Side-chain swaps in a nanobody against a putative pterin-4-alpha-carbinolamine dehydratase

The starting design is a nanobody that rests against a bacterial putative pterin-4-alpha-carbinolamine dehydratase with all three CDR loops and part of its framework. All structures and binding effects here are model predictions, and experiments might show something different.

Target sequence: MSLAAKTCVPCKGGVDPLSRADAERYLSEIPGWQLSEDGRRIQREYKFKNFVQALAFVNKVGGLAEQEAHHPEIRFGWGHAQIELWTHKINGLHENDFIVAAKIDQPD

Starting nanobody: EVQLVESGGGLVQAGGSLRLSCAASGFTDDFAEDYWYRQAPGKQRVVVASINSDGNTNYSNSVKGRFTISRDNAKNTVYLQMNSLKPEDTAVYYCARRVFLDDGTEFHWGQGTQVTVSS

A model of the two together, with the target as the first chain:
Amino acid sequence: MSLAAKTCVPCKGGVDPLSRADAERYLSEIPGWQLSEDGRRIQREYKFKNFVQALAFVNKVGGLAEQEAHHPEIRFGWGHAQIELWTHKINGLHENDFIVAAKIDQPD
Amino acid sequence: EVQLVESGGGLVQAGGSLRLSCAASGFTDDFAEDYWYRQAPGKQRVVVASINSDGNTNYSNSVKGRFTISRDNAKNTVYLQMNSLKPEDTAVYYCARRVFLDDGTEFHWGQGTQVTVSS
């Protein structure tokens, strides 16, 4: 089952964050996403023609996040957006972060 | 009307090389993202390489170091250079372009080109 076909599950406290090695394996399914220097977050930047396209993309991401009950940090402006994902409860990466990332980049 | 047309597929022996081309026409947006996907028999279509509007490239782990995506904006053509081919690279290869719109995004697909790698 591909990442984009999965559904996020609530992350319980006390679960260890993914190791860098495990995060790297997930990243192979979502080309374009970058792992942070400390291995605790993933992010991707997007470019657009103008502000209205950036806003439309951000709204799509917001809808996906609400459906999954797992939310990114979003920064955007004229012609750009940055999407950053991590799991706050564990201060690090969980499979949910990669599921949302894959859905953002899924065709259709 | 927009169109993507792949070419360059064929039969090649393991260890060999092929270069795929994707000619794009009818597109007016300079901020598109271009992709190569592949679909092996009985499997899901998966991304193998991408190039964004800034020219940044990304690869799946299965092809990293062997495949190179590039784009010639003057010719409106995207390429996939495939080296050190393996039998598991056998698939139909599709180029795709993601276009950002005022009310969402769209993916456009080519028809696909067959690559067969014999042992």
């Amino acid at each position: 089952m591909s990442l984009a076909a999965k559904t996020c599950v609530p992350c319980k406290g006390g679960v260890d964050p993914l190791s860098r090695a495990d995060a790297e394996r997930y990243l192979s399914e979502i080309p374009g996403w970058q792992l942070s220097e400390d291995g605790r977050r993933i992010q991707r930047e997007y470019k657009f023609k103008n502000f209205v396209q950036a806003l439309a993309f951000v709204n799509k991401v917001g809808g996906l996040a609400e459906q999954e009950a797992h939310h990114p940090e979003i920064r955007f402006g004229w012609g750009h957006a940055q999407i950053e994902l991590w799991t706050h409860k564990i201060n690090g990466l969980h499979e949910n972060d990669f599921i949302v990332a894959a859905k953002i980049d899924q065709p259709d | 009307e927009v169109q993507l047309v792949e070419s360059g597929g064929g039969l090649v022996q393991a260890g060999g090389s092929l270069r795929l081309s994707c000619a794009a026409s009818g597109f007016t947006d300079d901020f598109a993202e271009d992709y190569w996907y592949r679909q092996a028999p009985g499997k899901q279509r998966v991304v193998v390489a991408s190039i964004n509007s800034d020219g940044n490239t990304n690869y799946s782990n299965s092809v990293k170091g062997r495949f190179t995506i590039s784009r010639d904006n003057a010719k409106n053509t995207v390429y996939l250079q495939m080296n050190s081919l393996k039998p598991e690279d056998t698939a139909v290869y599709y180029c795709a372009r993601r276009v950002f719109l005022d009310d969402g995004t769209e993916f456009h697909w080519g028809q696909g080109t067959q690559v067969t790698v014999s042992s």

Numbering runs sequentially along each chain, without an antibody scheme. CDR1 lies along target Arg44 and Lys47 to Lys49, while CDR2 reaches Lys47, Pro31 and Gly32. CDR3 spans target Phe48, the helix carrying Val52 to Lys60, and the C-terminal end. Framework residues meet target Ser28, Pro31 and Pro107. Each round alters the template, the best nanobody so far.

Round 1 pairs Tyr35→Ala in CDR1 with Leu101→Tyr in CDR3. Tyr35 only grazes target Arg44, and Leu101 brushes target Gln53 and Ala56. The pair scores below the template. Ala35 has no lasting contact, Tyr101 adds nothing, and binder Thr105 loses its hydrogen bond to target Lys60. Either swap could be responsible.

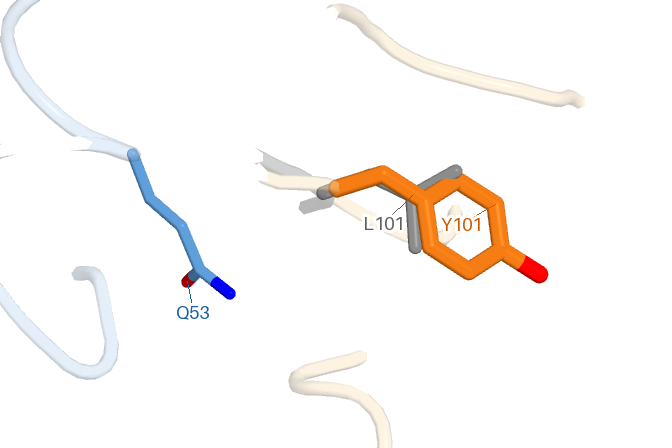
Leu101→Tyr is shown near target Gln53, with the old side chain gray, the new one orange and the target blue. Here and below, any dashes link polar atoms that lie close in one sampled model; the text goes by what most predictions agree on, which may be fewer bonds.

Round 2 makes Phe31→Tyr in CDR1, where the ring lies against target Lys47, Phe48 and Lys49. The ranking is essentially unchanged, and Phe31 stays. Tyrosine keeps the same partners, suggesting that its hydroxyl adds little. Elsewhere, binder Gln44 gains a hydrogen bond to the backbone of target Ser2.

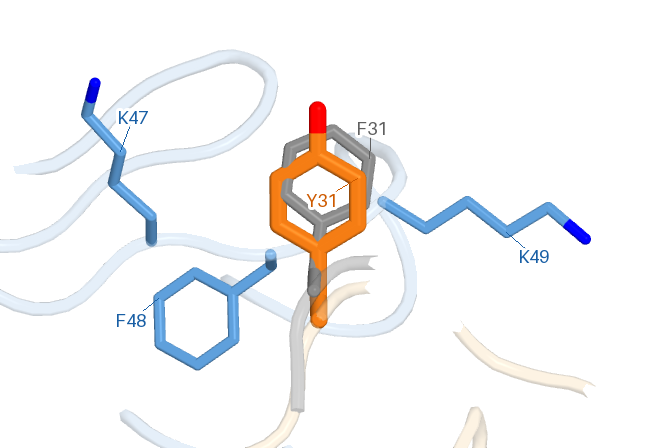
Phe31→Tyr is shown with target Lys47, Phe48 and Lys49.

Round 3 replaces the same ring, along the same target loop, through Phe31→Asn. This design ranks lower. Asn31 retains only target Lys49. Binder Asp30 gains a salt bridge to that lysine and binder Gln44 hydrogen-bonds to target Ser2, but these apparently cannot replace broad aromatic packing.

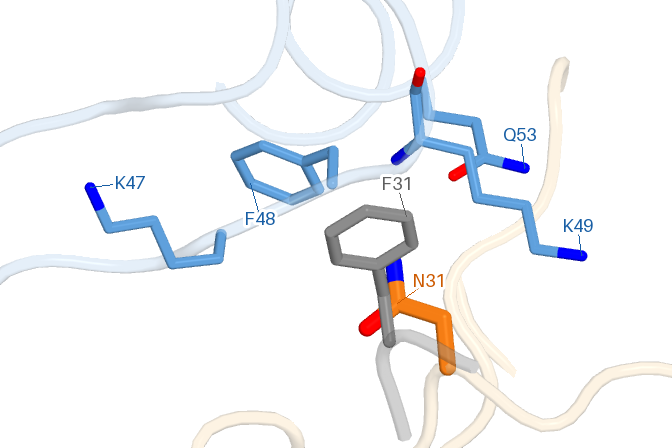
Phe31→Asn is shown with target Lys47, Phe48, Lys49 and Gln53.

In round 4, Asp103→Thr changes a CDR3 residue that just reaches target Ala56. The predicted effect is neutral, and the swap is not kept. Threonine makes equally faint contact, so the charge here probably matters little.

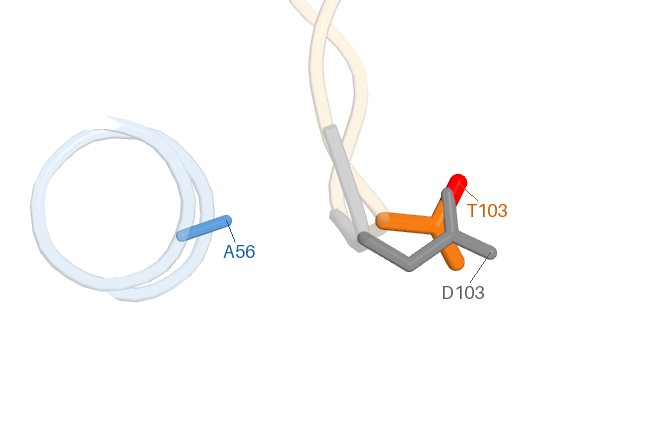
Asp103→Thr appears beside target Ala56.

Round 5 tests Asp54→Tyr in CDR2, where aspartate forms a salt bridge with target Lys47. The variant scores below the template. Tyrosine leans on the lysine without pairing with its charge, and the bulky ring may be a poor substitute at this site.

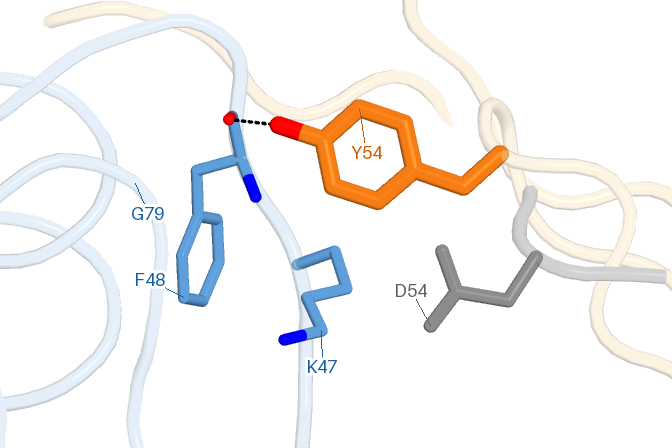
Asp54→Tyr is shown with target Lys47, Phe48 and Gly79.

Round 6 makes Thr105→Pro in CDR3, at the residue that hydrogen-bonds to target Lys60. The design ranks higher and becomes the template. Proline sits against target Phe57 and Lys60, while new hydrogen bonds join binder Asp102 to target Gln53 and binder Gln44 to the target Ser2 backbone. The ring plausibly supplies nonpolar contact and steadies the loop by restricting its backbone.

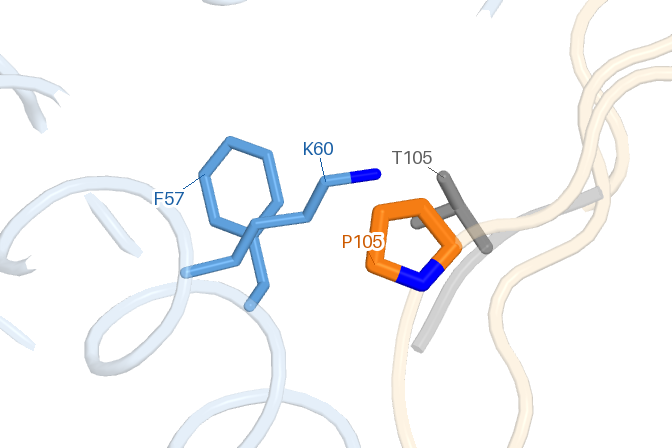
Thr105→Pro appears with target Phe57 and Lys60.

Round 7 reverses a CDR3 charge with Glu106→Lys, at a position with no persistent target contact. The predicted effect is positive, and Lys106 is carried forward. It only skims target Asp108, so direct contact explains little, though a positive charge may suit the target's acidic C-terminus.

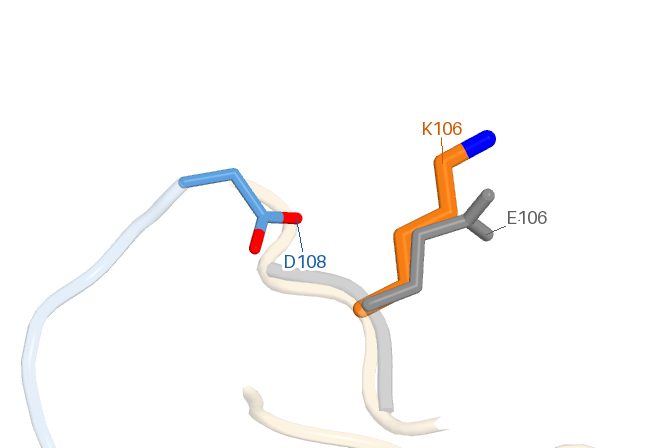
Glu106→Lys is shown near target Asp108.

Round 8 combines Arg98→Gln and Phe107→Val in CDR3. Arg98 lies against target Asp105, forms a salt bridge with it and hydrogen-bonds to the Ile104 backbone, though it is close to the like-charged target Arg44. Phe107 covers target Gln106 and Pro107. The combination scores far below the template. Gln98 scarcely reaches Ile104 and Asp105, and Val107 keeps only Pro107. Lost charge pairing and reduced packing may both contribute.

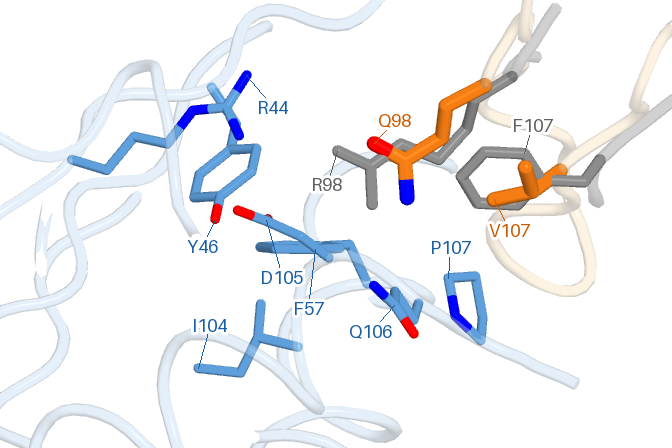
Arg98→Gln and Phe107→Val are shown with target residues including Arg44 and Ile104 to Pro107.

Round 9 tries Asp54→Gln in CDR2, where the aspartate now makes only marginal contact with target Lys47. The two designs rank about level, and Asp54 remains. Glutamine rests against the lysine. A negative charge thus seems dispensable in this template, and the earlier tyrosine result may reflect its bulk or the different template.

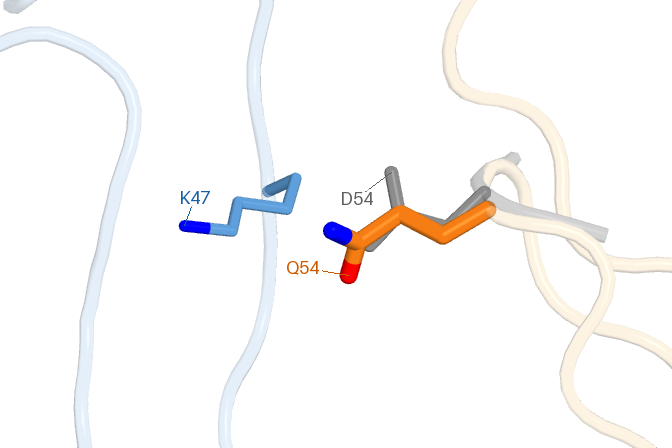
Asp54→Gln appears beside target Lys47.

In round 10, Phe100→Leu alters a CDR3 residue that nestles against target Tyr46, Phe48 and Phe57 and hydrogen-bonds through its backbone to Gln53. The predicted effect is strongly negative. The nanobody can no longer be placed reliably, so its new contacts are unknown. Leucine probably lacks the reach and flat face that suit this aromatic patch.

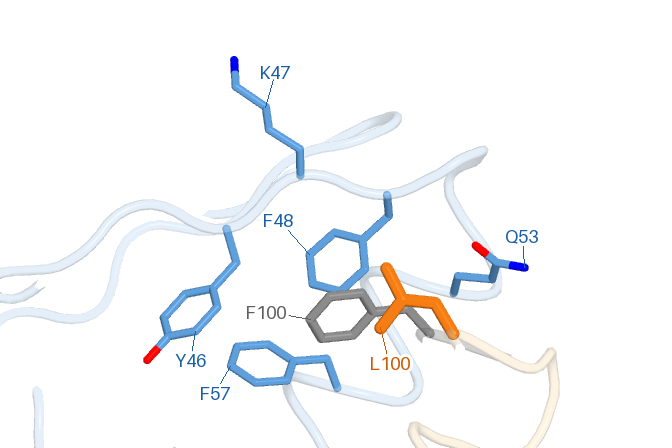
Phe100→Leu is shown with target Tyr46, Lys47, Phe48, Gln53 and Phe57.

Round 11 joins Leu101→Tyr with Asp102→Phe in CDR3. Leu101 brushes target Gln53 and Ala56, while Asp102 contacts target Val52 and hydrogen-bonds to Gln53. The result ranks lower. Tyr101 stays peripheral, Phe102 keeps Val52 but loses the hydrogen bond, and binder Phe31 slips off target Lys47. The lost bond is a plausible cause, although Tyr101, also present in round 1, may share the blame.

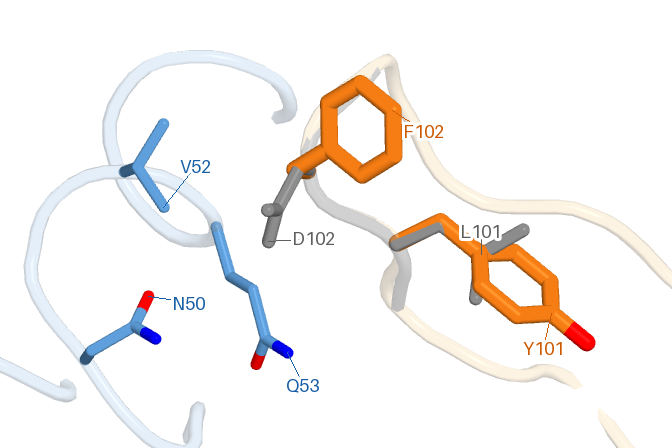
Asp102→Phe and Leu101→Tyr appear with target Asn50, Val52 and Gln53.

Round 12 introduces Gly104→Trp in CDR3, where glycine lightly meets target Ala56. This design ranks far lower, and no dependable binding arrangement emerges. The large indole may crowd the target helix, or the loop may need a backbone shape that favors glycine.

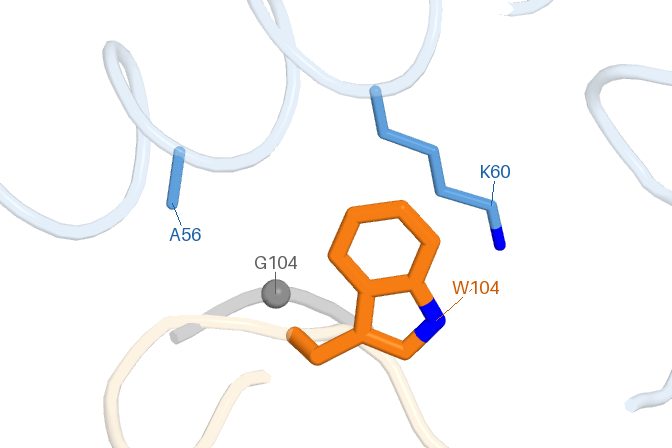
Gly104→Trp is shown with target Ala56 and Lys60.

Round 13 couples Glu33→Asp in CDR1 with Asn58→Gln in CDR2. Glu33 forms a salt bridge with target Arg44, and Asn58 lies over target Pro31 and Gly32. Together they score below the template. Asp33 keeps the bridge, and Gln58 keeps the packing while adding hydrogen bonds to the backbone of target Gly32 and Trp33. However, binder Arg98 loses its bond to target Ile104. A small shift in the fit could explain this, but the contacts do not settle the cause.

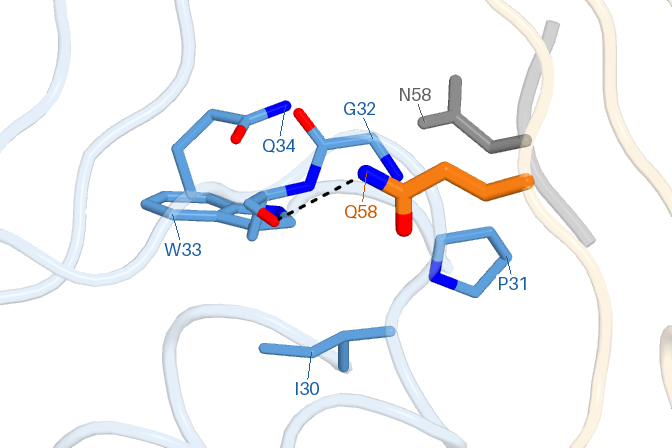
Asn58→Gln is shown with target Ile30 to Gln34.

Round 14 makes Asn58→Ala, at the contact with target Pro31 and Gly32, and Phe107→Trp, at the contact with target Gln106 and Pro107. The pair scores above the template, and both swaps are kept. Ala58 retains only Pro31, whereas Trp107 keeps its partners and extends to target Asp108. Binder Tyr35 gains a hydrogen bond to target Arg44, and binder Asn61 a backbone hydrogen bond to target Ser28. Wider coverage by the indole is a reasonable explanation, but neither swap is tested alone.

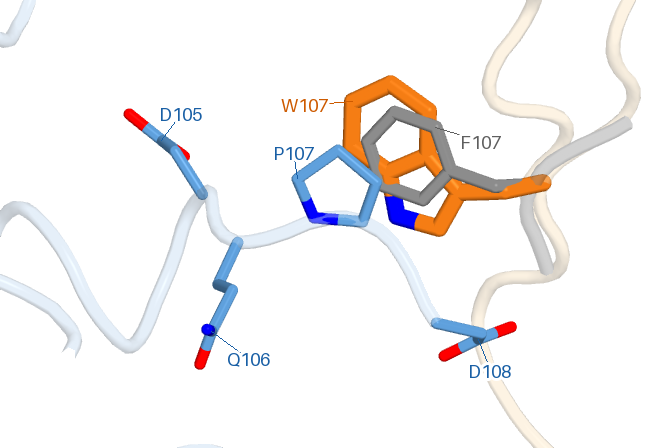
Phe107→Trp appears with target Asp105, Gln106, Pro107 and Asp108.

Round 15 tests Asp103→Tyr at the glancing CDR3 contact with target Ala56. The ranking hardly moves, and the template stands. Like threonine, tyrosine only grazes the alanine, consistent with a tolerant position at the rim.

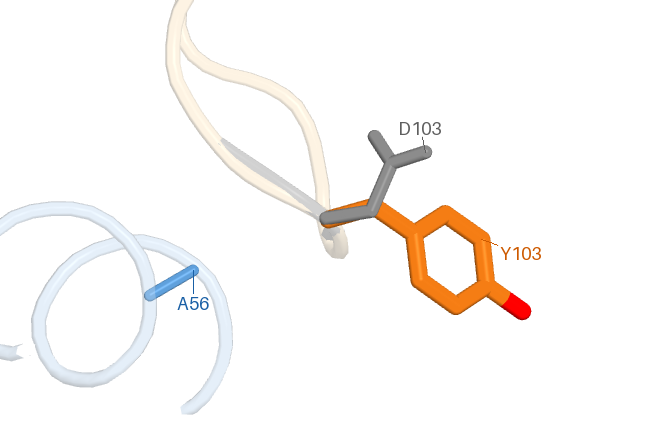
Asp103→Tyr is shown beside target Ala56.

Round 16 makes Arg98→Phe, replacing the CDR3 partner of target Asp105 and the Ile104 backbone. The predicted effect is large and negative, and the complex has no trustworthy placement. Phenylalanine can supply neither the salt bridge nor the side-chain hydrogen bond, which probably outweighs any relief of repulsion from target Arg44.

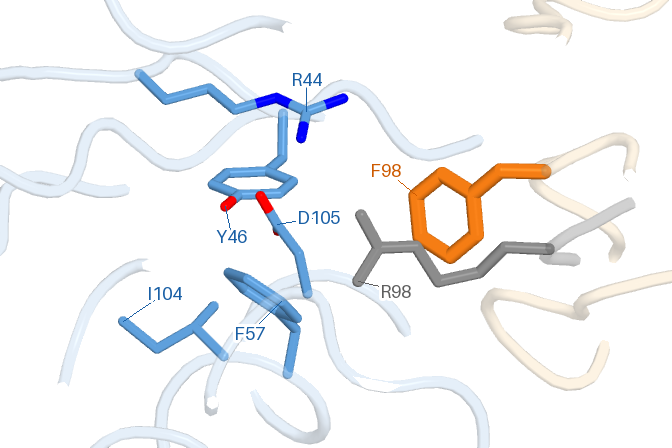
Arg98→Phe is shown with target Arg44, Tyr46, Phe57, Ile104 and Asp105.

The best design carries Asn58→Ala, Thr105→Pro, Glu106→Lys and Phe107→Trp. It ranks far higher than the starting nanobody, and its interface is predicted with confidence.

Final nanobody: EVQLVESGGGLVQAGGSLRLSCAASGFTDDFAEDYWYRQAPGKQRVVVASINSDGNTAYSNSVKGRFTISRDNAKNTVYLQMNSLKPEDTAVYYCARRVFLDDGPKWHWGQGTQVTVSS

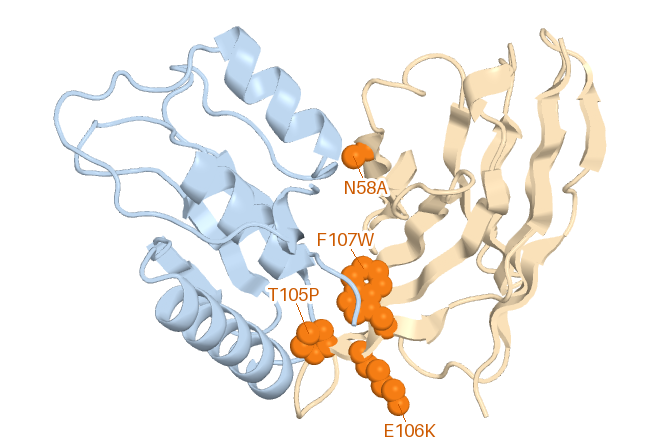
The final complex shows the target in pale blue and the binder in pale orange, with side chains that differ from the start as orange spheres.

Against this target, the predictions favor a binder anchored by CDR3. They call for arginine at binder position 98 to meet target Asp105 and Ile104, phenylalanine at 100 against target Phe48 and Phe57, and proline at 105 against the helix. Lysine at 106 is preferred to glutamate near the acidic C-terminus, and tryptophan at 107 is favored when paired with alanine at 58. In CDR1, position 31 does best with an aromatic ring along target Lys47 to Lys49. Binder Glu33, Tyr35 and Asp102 make polar contacts that seem worth keeping, though the evidence comes only from paired swaps.

The predictions weigh most heavily against replacing binder Arg98, shrinking Phe100 or putting tryptophan's bulk at Gly104, and they also disfavor asparagine at 31 and tyrosine at 54. Glutamine at 54 and threonine or tyrosine at 103 are tolerated, with no predicted gain in binding.